# Mutating a minibinder against a cyclic nucleotide-binding domain

The starting design was a 67-residue minibinder that laid its third strand and second helix against a cyclic nucleotide-binding domain-containing protein from unclassified Elusimicrobiota. All structures and binding effects described here were computed, and none was measured.

Target sequence: MESELDILDVKWAKEFFKKIDFLSQLSSQELTALIYKTRKINFKAGKTILFQGEFSNRLFIVEKGLVGIYISKESKKEKVAELAENHYFGEISLVQPVPASATVTAEVDSDILVIDKENLDELFATNPAALDIIHKKIEERNK

Starting binder sequence: MRELIERFARDNPNFYARFDGDRARVIYESPSGQRQFFSLVDPADERGRRMLLSLFLNFARPYLRRQ

A model of the two together, with the target as the first chain:
């Protein structure tokens, strides 16, 4: 269920987005503008946030709750991680149109902040070092 | 993966690891005593391990630059 960010959500995002390496270079004004364009979505326990194989073009940030990361191989589903508050995923899709490599499921009721790629493209145009950081993550993952 | 996690915790004193069966948890402790954690299950294949490493680095990197 999508809702507006309240004052506590904005305060939380201002603190956490500074810890995300490719966002840490934004000015206070740029950061505030990005937060204004951020959506909050509540996922009930058991709901799928992102399906393996899906193209999403979104950055996901766990504000509250717990999400599980699952990989399907040969009809077997394997959990590889759980991400609680202060985690993010989906950053590769901001640069490359690749399908999701894992399924992400809410393990408990979870509040997820979602930033669409189109709202980040403007910032990448004026902050090209941020884009370089994501490219480096892609190179590291493919080694 | 357990050996890599143990080495990481030895090399980074604000991080430590707990193991419970096939699960692991890496814990960051801030100078003020607040804790953040990353939970994982060591995956069977290389693709899963590469993705897990990427997620772990996303978690850990912000705290590696703190003194």
């Amino acid at each position: 269920m999508e809702s507006e960010l309240d004052i506590l959500d904005v305060k939380w995002a201002k603190e956490f987005f500074k810890k995300i390496d490719f966002l840490s270079q934004l000015s206070s004004q740029e950061l505030t503008a990005l937060i204004y364009k951020t959506r909050k979505i509540n996922f009930k326990a058991g709901k799928t946030i992102l399906f393996q194989g899906e193209f999403s073009n979104r950055l996901f940030i766990v504000e509250k709750g717990l999400v599980g990361i699952y990989i399907s191989k040969e009809s077997k589903k394997e959990k590889v991680a759980e991400l609680a508050e202060n985690h993010y995923f989906g950053e590769i899709s901001l640069v490359q149109p690749v399908p999701a490599s894992a399924t992400v499921t809410a393990e408990v009721d979870s509040d997820i902040l979602v930033i669409d790629k189109e709202n980040l493209d403007e910032l990448f145009a004026t902050n090209p070092a941020a884009l370089d950081i994501i490219h480096k993550k892609i190179e590291e993952r493919n080694k | 993966m357990r050996e890599l996690i143990e080495r990481f915790a030895r090399d980074n004193p604000n991080f430590y690891a707990r193991f419970d069966g096939d699960r692991a948890r890496v814990i960051y402790e801030s100078p003020s005593g607040q804790r953040q954690f990353f939970s994982l299950v060591d995956p069977a294949d290389e693709r899963g391990r590469r993705m897990l490493l990427s997620l772990f680095l996303n978690f850990a990197r912000p705290y590696l630059r703190r003194q």

The binder's strand paired with a target strand, Ser39 and Val41 making backbone hydrogen bonds to the target's Glu82 and Val80. From the helix, Met51, Leu55 and Phe59 reached the target's Ile71, Ile69 and His87, respectively. Each variant was compared with its parent, the best design up to that point, and mutations were carried forward only where noted.

## Leucine in place of Phe37 and Phe38

On the binder's third strand, Phe37 made a backbone hydrogen bond to the target's His87, and Phe38 rested against that histidine and Leu83. Should both leucines be adopted, the prediction ran, the target would be held far more weakly. The variant could not be placed reliably. Lost aromatic surface may have been responsible, though the two mutations were not separated here.

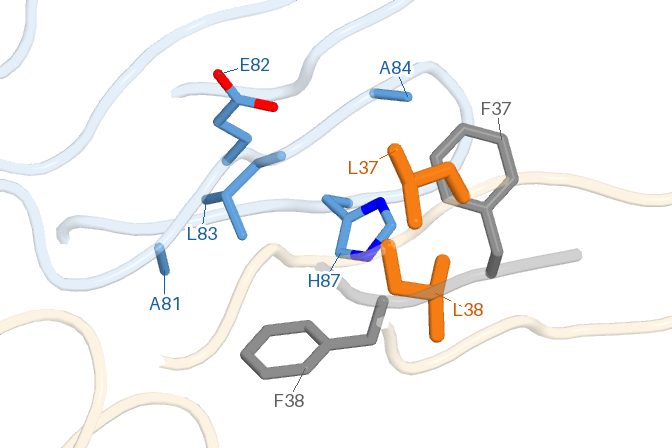
Leucines in place of Phe37 and Phe38, overlaid on the parent's pose near the target's Leu83 and His87, with old side chains gray, new ones orange and target residues blue. Only one of the repeated predictions is pictured each time, with dashes for its possible hydrogen bonds; some don't hold up in repeat predictions, and the text doesn't count them.

## Histidine in place of Arg23, methionine in place of Phe59

Arg23, on the binder's second strand, had no lasting target contact, while Phe59 leaned on the target's His87. The change hurt predicted binding badly, leaving no trustworthy pose. A flexible methionine might replace a flat ring poorly, but the histidine could also have contributed.

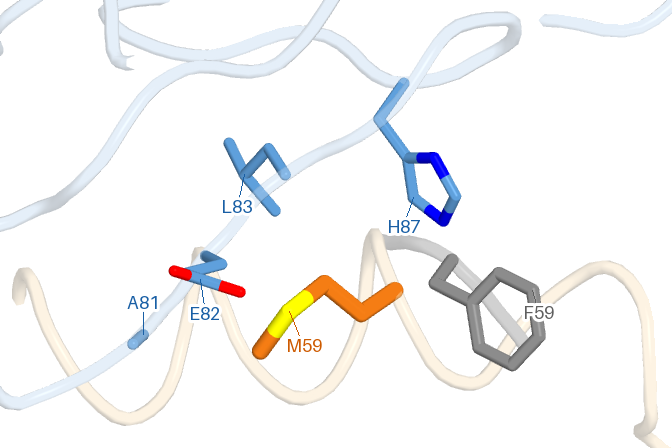
Methionine in place of Phe59, near the target's Leu83 and His87.

## Isoleucine in place of Leu52, leucine in place of Phe59

Both positions lay in the binder's second helix, Leu52 grazing the target's Val80 and Ala81, and Phe59 meeting His87. With these mutations, the modelled binder held the target far less firmly, and its position was uncertain. This again suggested a need for the ring at 59, although that position was never changed alone.

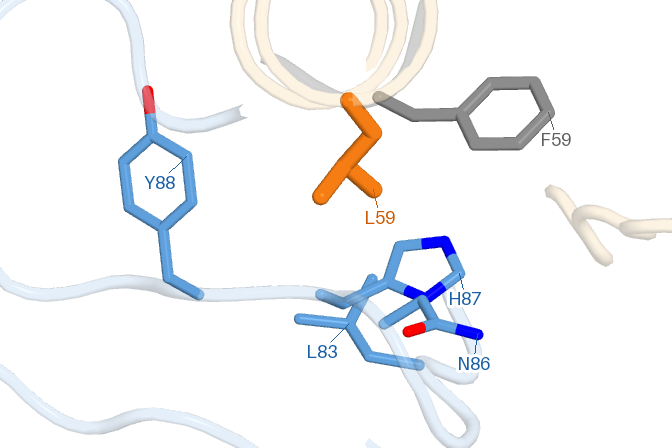
Leucine in place of Phe59, overlaid on the parent's pose beside the target's His87 and Tyr88.

## Tryptophan in place of Gln36

Gln36, on the binder's third strand, lay against the target's Asn86 and hydrogen-bonded to it. Set beside the parent, the variant was predicted to bind much more weakly. No dependable complex emerged, perhaps because a bulky indole fitted badly where a slim amide had met a polar partner.

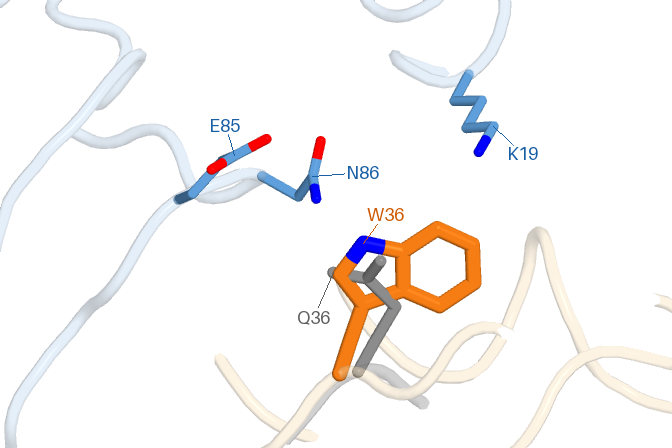
Tryptophan in place of Gln36, overlaid on the parent's pose near the target's Glu85 and Asn86.

## Leucine in place of Ala44

Ala44, in the loop after that strand, made a backbone hydrogen bond to the target's Glu78. In predicted binding, the advantage went to the variant, which became the parent.

Leu44 itself kept no steady contact. Elsewhere, the binder's Phe38, Leu52 and Leu55 gained packing against the target's Ala81, Val80 and Leu83, respectively, while the Phe37 and Asn58 hydrogen bonds to the target's His87 and Tyr88 lapsed, as did Pro43's contact with Val80. The benefit probably came indirectly, through closer hydrophobic seating.

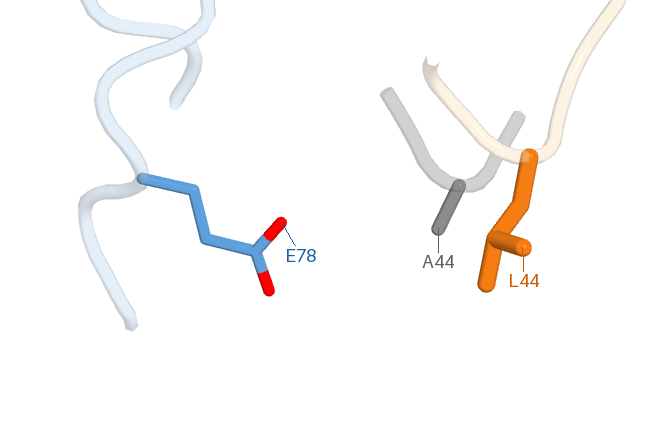
Leucine in place of Ala44, with the target's Glu78.

## Isoleucine in place of Ala24

Ala24 sat on the binder's second strand without a steady target contact. Bearing isoleucine there, the binder was expected to bind more strongly, and the mutation was kept.

Ile24 also stayed off the interface. The binder's Asn58 regained its hydrogen bond to the target's Tyr88, and Arg50 met the target's Arg141 as Asn58 and Arg61 left it, Arg61 moving near Lys137. Isoleucine favors strands and may have steadied the fold; the contacts alone did not explain the gain.

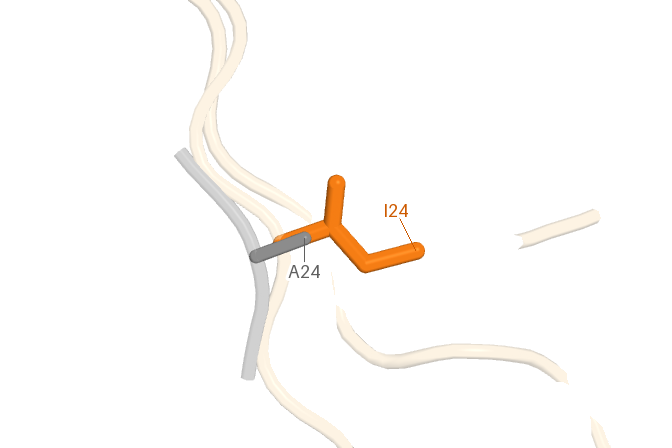
Isoleucine in place of Ala24, with no target residue close enough to draw.

## Tyrosine in place of Arg65

Arg65, late in the binder's second helix, only brushed the target's Ser24 and Gln25. Were tyrosine adopted, the target would be held about equally tightly, by prediction. Tyr65 found no lasting partner, suggesting that this edge position contributed little, and the parent was retained.

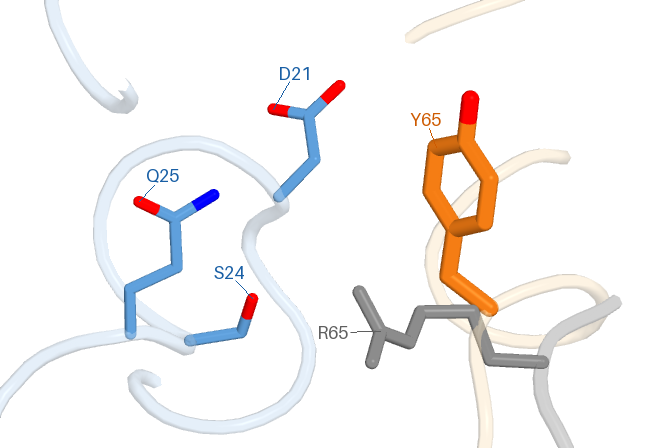
Tyrosine in place of Arg65, near the target's Ser24 and Gln25.

## Leucine in place of Phe38

The binder's Phe38 now nestled against the target's Ala81, Leu83 and His87. This single change greatly hurt computed binding, and the variant had no reliable pose. Since leucine is also hydrophobic, the patch apparently needed the ring's size or shape. This mutation might alone have accounted for the earlier double-leucine result.

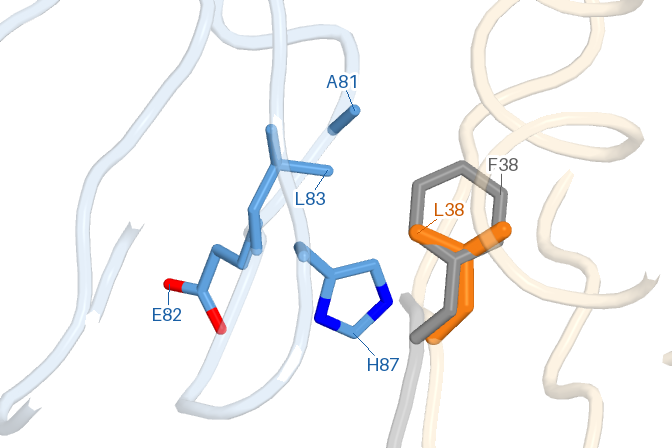
Leucine in place of Phe38, facing the target's Ala81, Leu83 and His87.

## Arginine in place of Asp22, histidine in place of Leu57

Asp22, in a binder loop, had no steady partner, and Leu57, in the second helix, skimmed the target's Glu140. With both mutations, the binder held the target more firmly in the model and became the parent.

Arg22 formed a salt bridge with the target's Glu78, while His57 made no lasting contact. The binder's Asn58 and Arg61 returned to the target's Arg141, and Arg50 and Gln36 lost some packing. Reversing a charge near a glutamate was a plausible source of the gain, but was not tested alone.

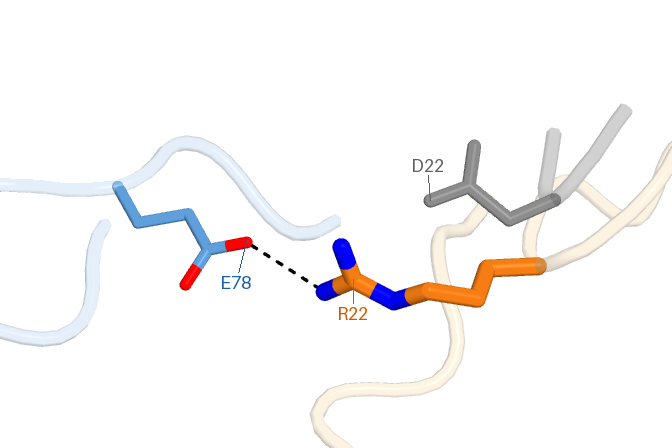
Arginine in place of Asp22, with the target's Glu78.

## Leucine in place of Ser39 and Met51

The binder's Ser39 paired through its backbone with the target's Glu82, and Met51 reached from the helix to Ile69, Ser101 and Ala102. Against the parent, this variant was predicted to bind far more weakly. Its placement was unresolved. Branched leucine may have lacked methionine's reach, or suited the spot beside the glutamate poorly.

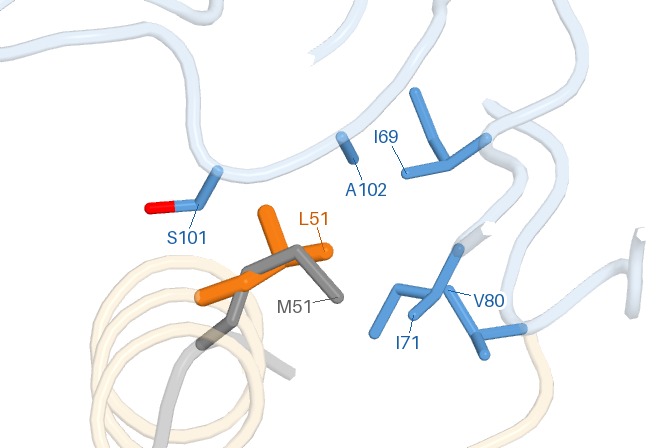
Leucine in place of Met51, among the target's Ile69, Ser101 and Ala102.

## Tyrosine in place of Arg22 and Phe38

The binder's Arg22 supplied the salt bridge to the target's Glu78, and Phe38 covered Ala81, Leu83 and His87. The predicted advantage lay heavily with the parent, and the variant found no convincing pose. Either removing the charge or pushing a hydroxyl into a largely nonpolar patch could have been costly.

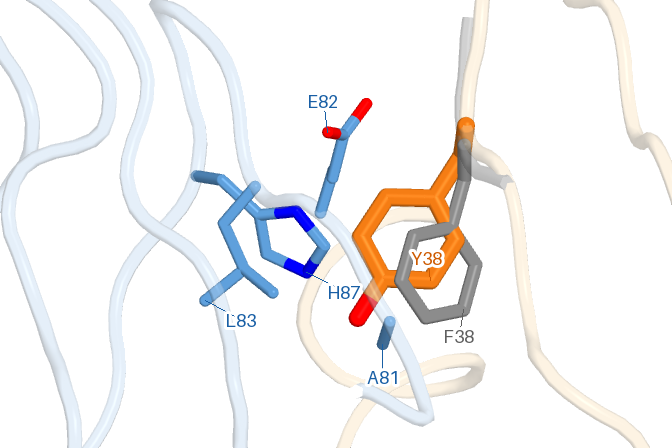
Tyrosine in place of Phe38, overlaid on the parent's pose by the target's Ala81, Leu83 and His87.

## Leucine in place of Phe38, with Arg22 and His57 present

In this parent, the binder's Phe38 still lay against the target's Ala81, Leu83 and His87. Bearing leucine, the binder was again predicted to bind far less strongly.

This time the pose could be read. Leu38 only grazed the target's Glu82, Leu83 and His87, and the binder's Leu55 lost both its contact with Leu83 and a backbone hydrogen bond to His87. The ring thus seemed to support the helix's contacts as well as its own.

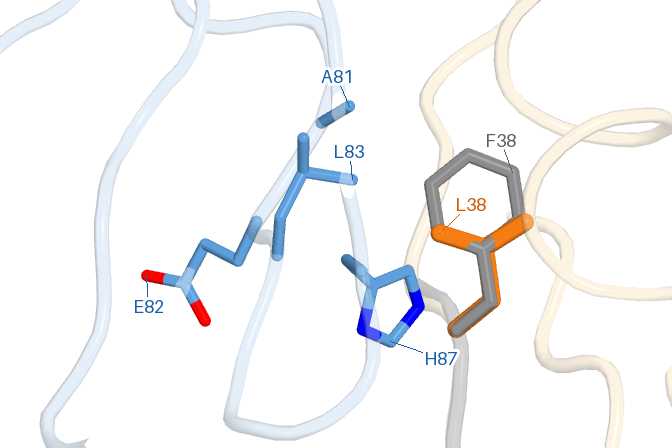
Leucine in place of Phe38, near the target's Glu82, Leu83 and His87.

## Arginine in place of Ser39, tryptophan in place of Asn58

The binder's Ser39 paired with the target's Glu82, while Asn58, on the helix, lay against Tyr88 and hydrogen-bonded to Tyr88, Glu91 and Arg141. Should both be adopted, the target was expected to be held far more weakly. No credible pose remained. Tryptophan could hardly have reproduced the small amide's network, though the arginine may have shared the blame.

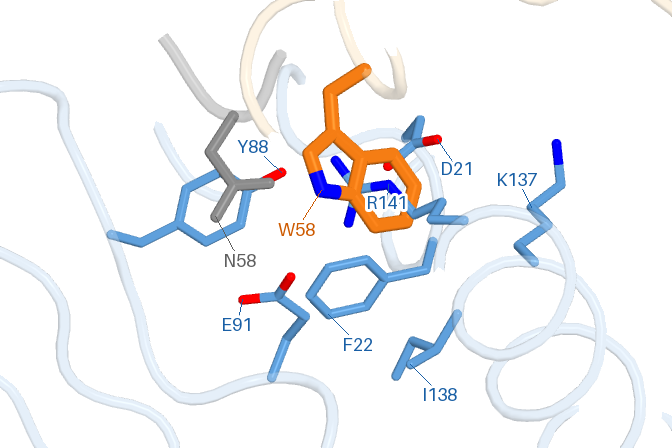
Tryptophan in place of Asn58, overlaid on the parent's pose among the target's Tyr88, Glu91 and Arg141.

## Asparagine in place of Ser39 and Ser54

The binder's Ser39 made its backbone bond to the target's Glu82, and Ser54, in the helix, only just reached Glu91. The change helped predicted binding, and both mutations were carried forward.

Asn39 preserved the strand pairing, and Asn54 hydrogen-bonded to the target's Glu91. The longer side chain at 54 probably closed a gap that serine had left, although the two contributions could not be separated.

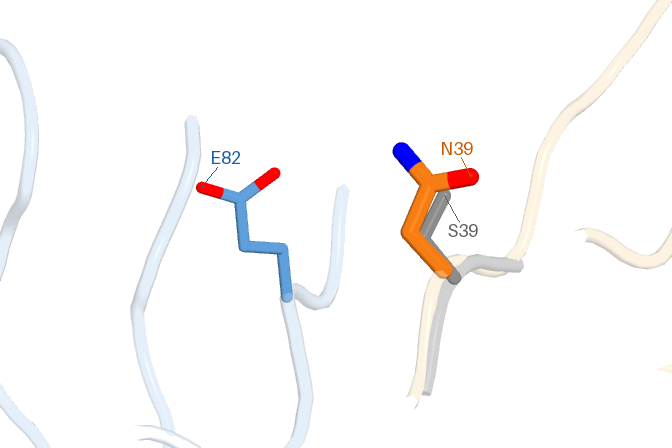
Asparagine in place of Ser39, with the target's Glu82.

## Arginine in place of Pro43, tyrosine in place of Asp45

These binder loop residues both engaged the target's Lys73, Pro43 through a backbone hydrogen bond and Asp45 through a salt bridge. With the pair replaced, the modelled binder held the target less firmly.

Arg43 found no steady partner, and Tyr45 lay against the target's Ile71. The binder's Gln36 and Phe37 gained packing, but Leu40 left the target's Ala81 and Asn58 lost its bond to Arg141. The new contacts apparently did not repay those losses and the release of Lys73.

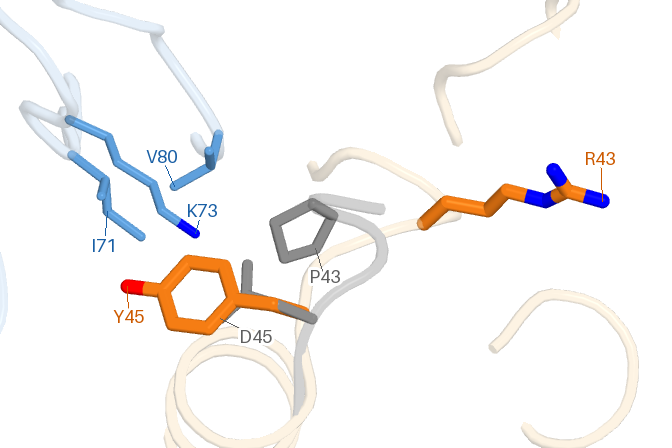
Arginine in place of Pro43 and tyrosine in place of Asp45, near the target's Ile71, Lys73 and Val80.

## Glutamate in place of Asp45 and Arg61

The binder's Asp45 paired with the target's Lys73, and Arg61, on the helix, formed a salt bridge with Asp21 while lying against the like-charged Arg141. Compared with the parent, the variant's computed binding was much weaker, and its pose was unreliable. Glu61 might have suited Arg141 but repelled Asp21, and the longer acid at 45 may have fitted less well.

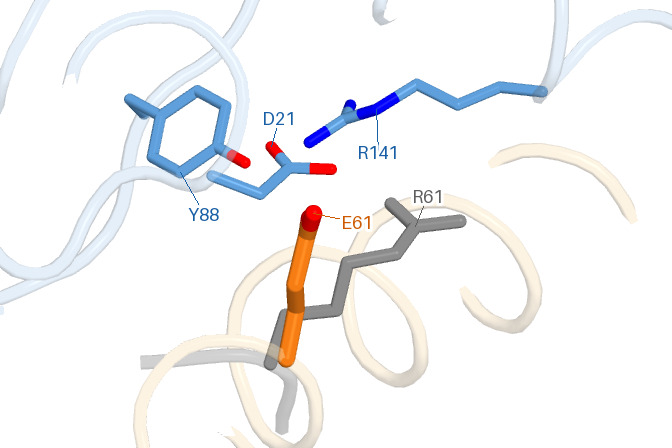
Glutamate in place of Arg61, overlaid on the parent's pose near the target's Asp21 and Arg141.

## Valine in place of Leu52, tryptophan in place of Tyr63

In the binder's second helix, Leu52 rested on the target's Val80, and Tyr63 lightly touched Asn86. The predicted advantage went to the parent by a wide margin.

Val52 still met Val80 and Trp63 had no steady partner, but the binder moved. Its Arg23 gained a salt bridge to the target's Glu82, while Phe38 and Leu40 lost Ala81 and Pro43 lost Lys73. Either size change could have altered how the helix sat against the binder's sheet.

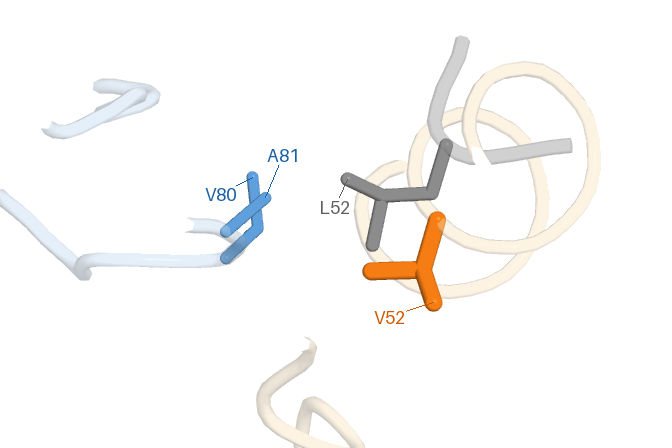
Valine in place of Leu52, beside the target's Val80 and Ala81.

## Alanine in place of Val41 and Met51

The binder's Val41 met the target's Val80 through both backbone and side chain, and Met51 contacted Ile69, Ser101 and Ala102. Bearing the alanines, the binder was predicted to bind far less strongly and could not be positioned with confidence. Both truncations removed nonpolar surface, presumably leaving the interface underfilled.

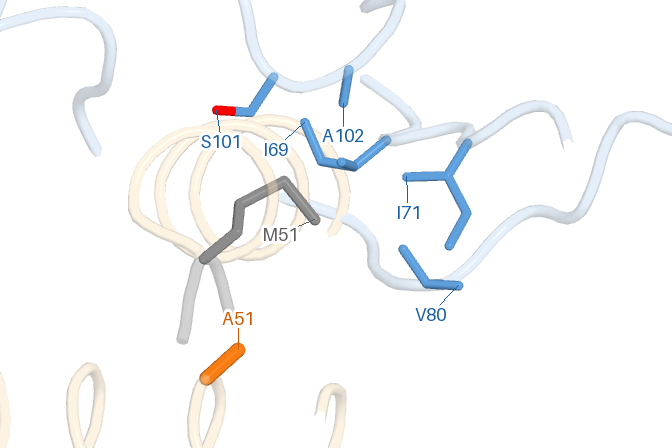
Alanine in place of Met51, near the target's Ile69, Ser101 and Ala102.

## Glutamine in place of Pro43

Pro43 made a backbone hydrogen bond from the binder's loop to the target's Lys73. Were glutamine adopted, the target would be held far more weakly, according to the model.

Gln43 kept no steady contact, and the pose shifted. The binder's Leu55 lost the target's Ile69 and His87, and Asn58 lost its bond to Glu91. Proline's rigidity probably helped set the loop, which would also fit the weaker prediction for the variant carrying Arg43.

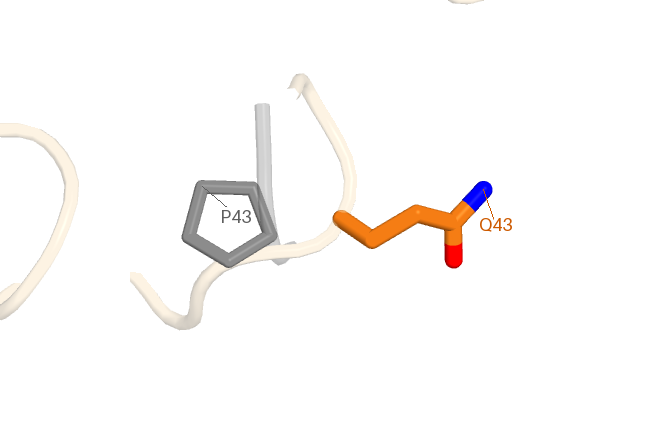
Glutamine in place of Pro43, with the parent laid onto the new pose and no target residue close enough to draw.

## What this target wants from a binder

The best design overall carried Arg22, Ile24, Asn39, Leu44, Asn54 and His57. It had a confidently modelled interface and was predicted to bind far better than the starting design.

Final binder sequence: MRELIERFARDNPNFYARFDGRRIRVIYESPSGQRQFFNLVDPLDERGRRMLLNLFHNFARPYLRRQ

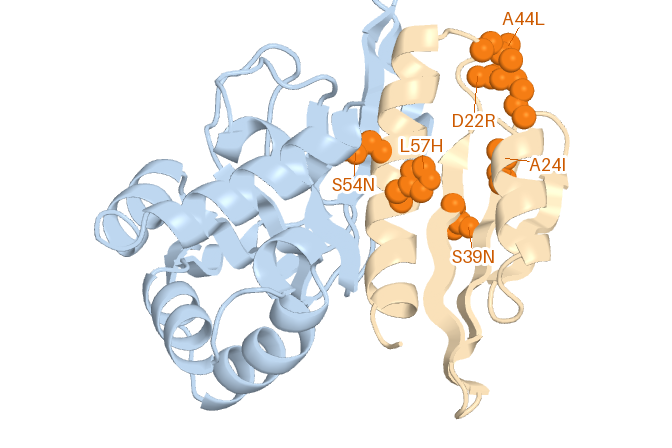
The final complex, with the target pale blue, the binder pale orange and side chains differing from the start as orange spheres.

The predictions favored a binder strand paired through positions 39 and 41 with the target's Glu82 and Val80, surrounded by well-fitted hydrophobic residues. The clearest requirement was phenylalanine at 38, against the target's Ala81, Leu83 and His87. The binder's Val41 and Leu52 covered the target's Val80, Met51 and Leu55 reached Ile69, and Phe59 met His87, although mutations at 41, 51, 52 and 59 were tested only in pairs.

Around that core, the predictions favored small amides at binder positions 54 and 58 for the target's Glu91 and Tyr88, with complementary charges at the rim: the binder's Arg22, Asp45 and Arg61 opposite the target's Glu78, Lys73 and Asp21. They also favored proline at 43, along with isoleucine at 24 and leucine at 44, which seemed to act indirectly. They argued against shrinking the core side chains, putting tryptophan at polar contacts such as 36, or giving up the rim's salt bridges.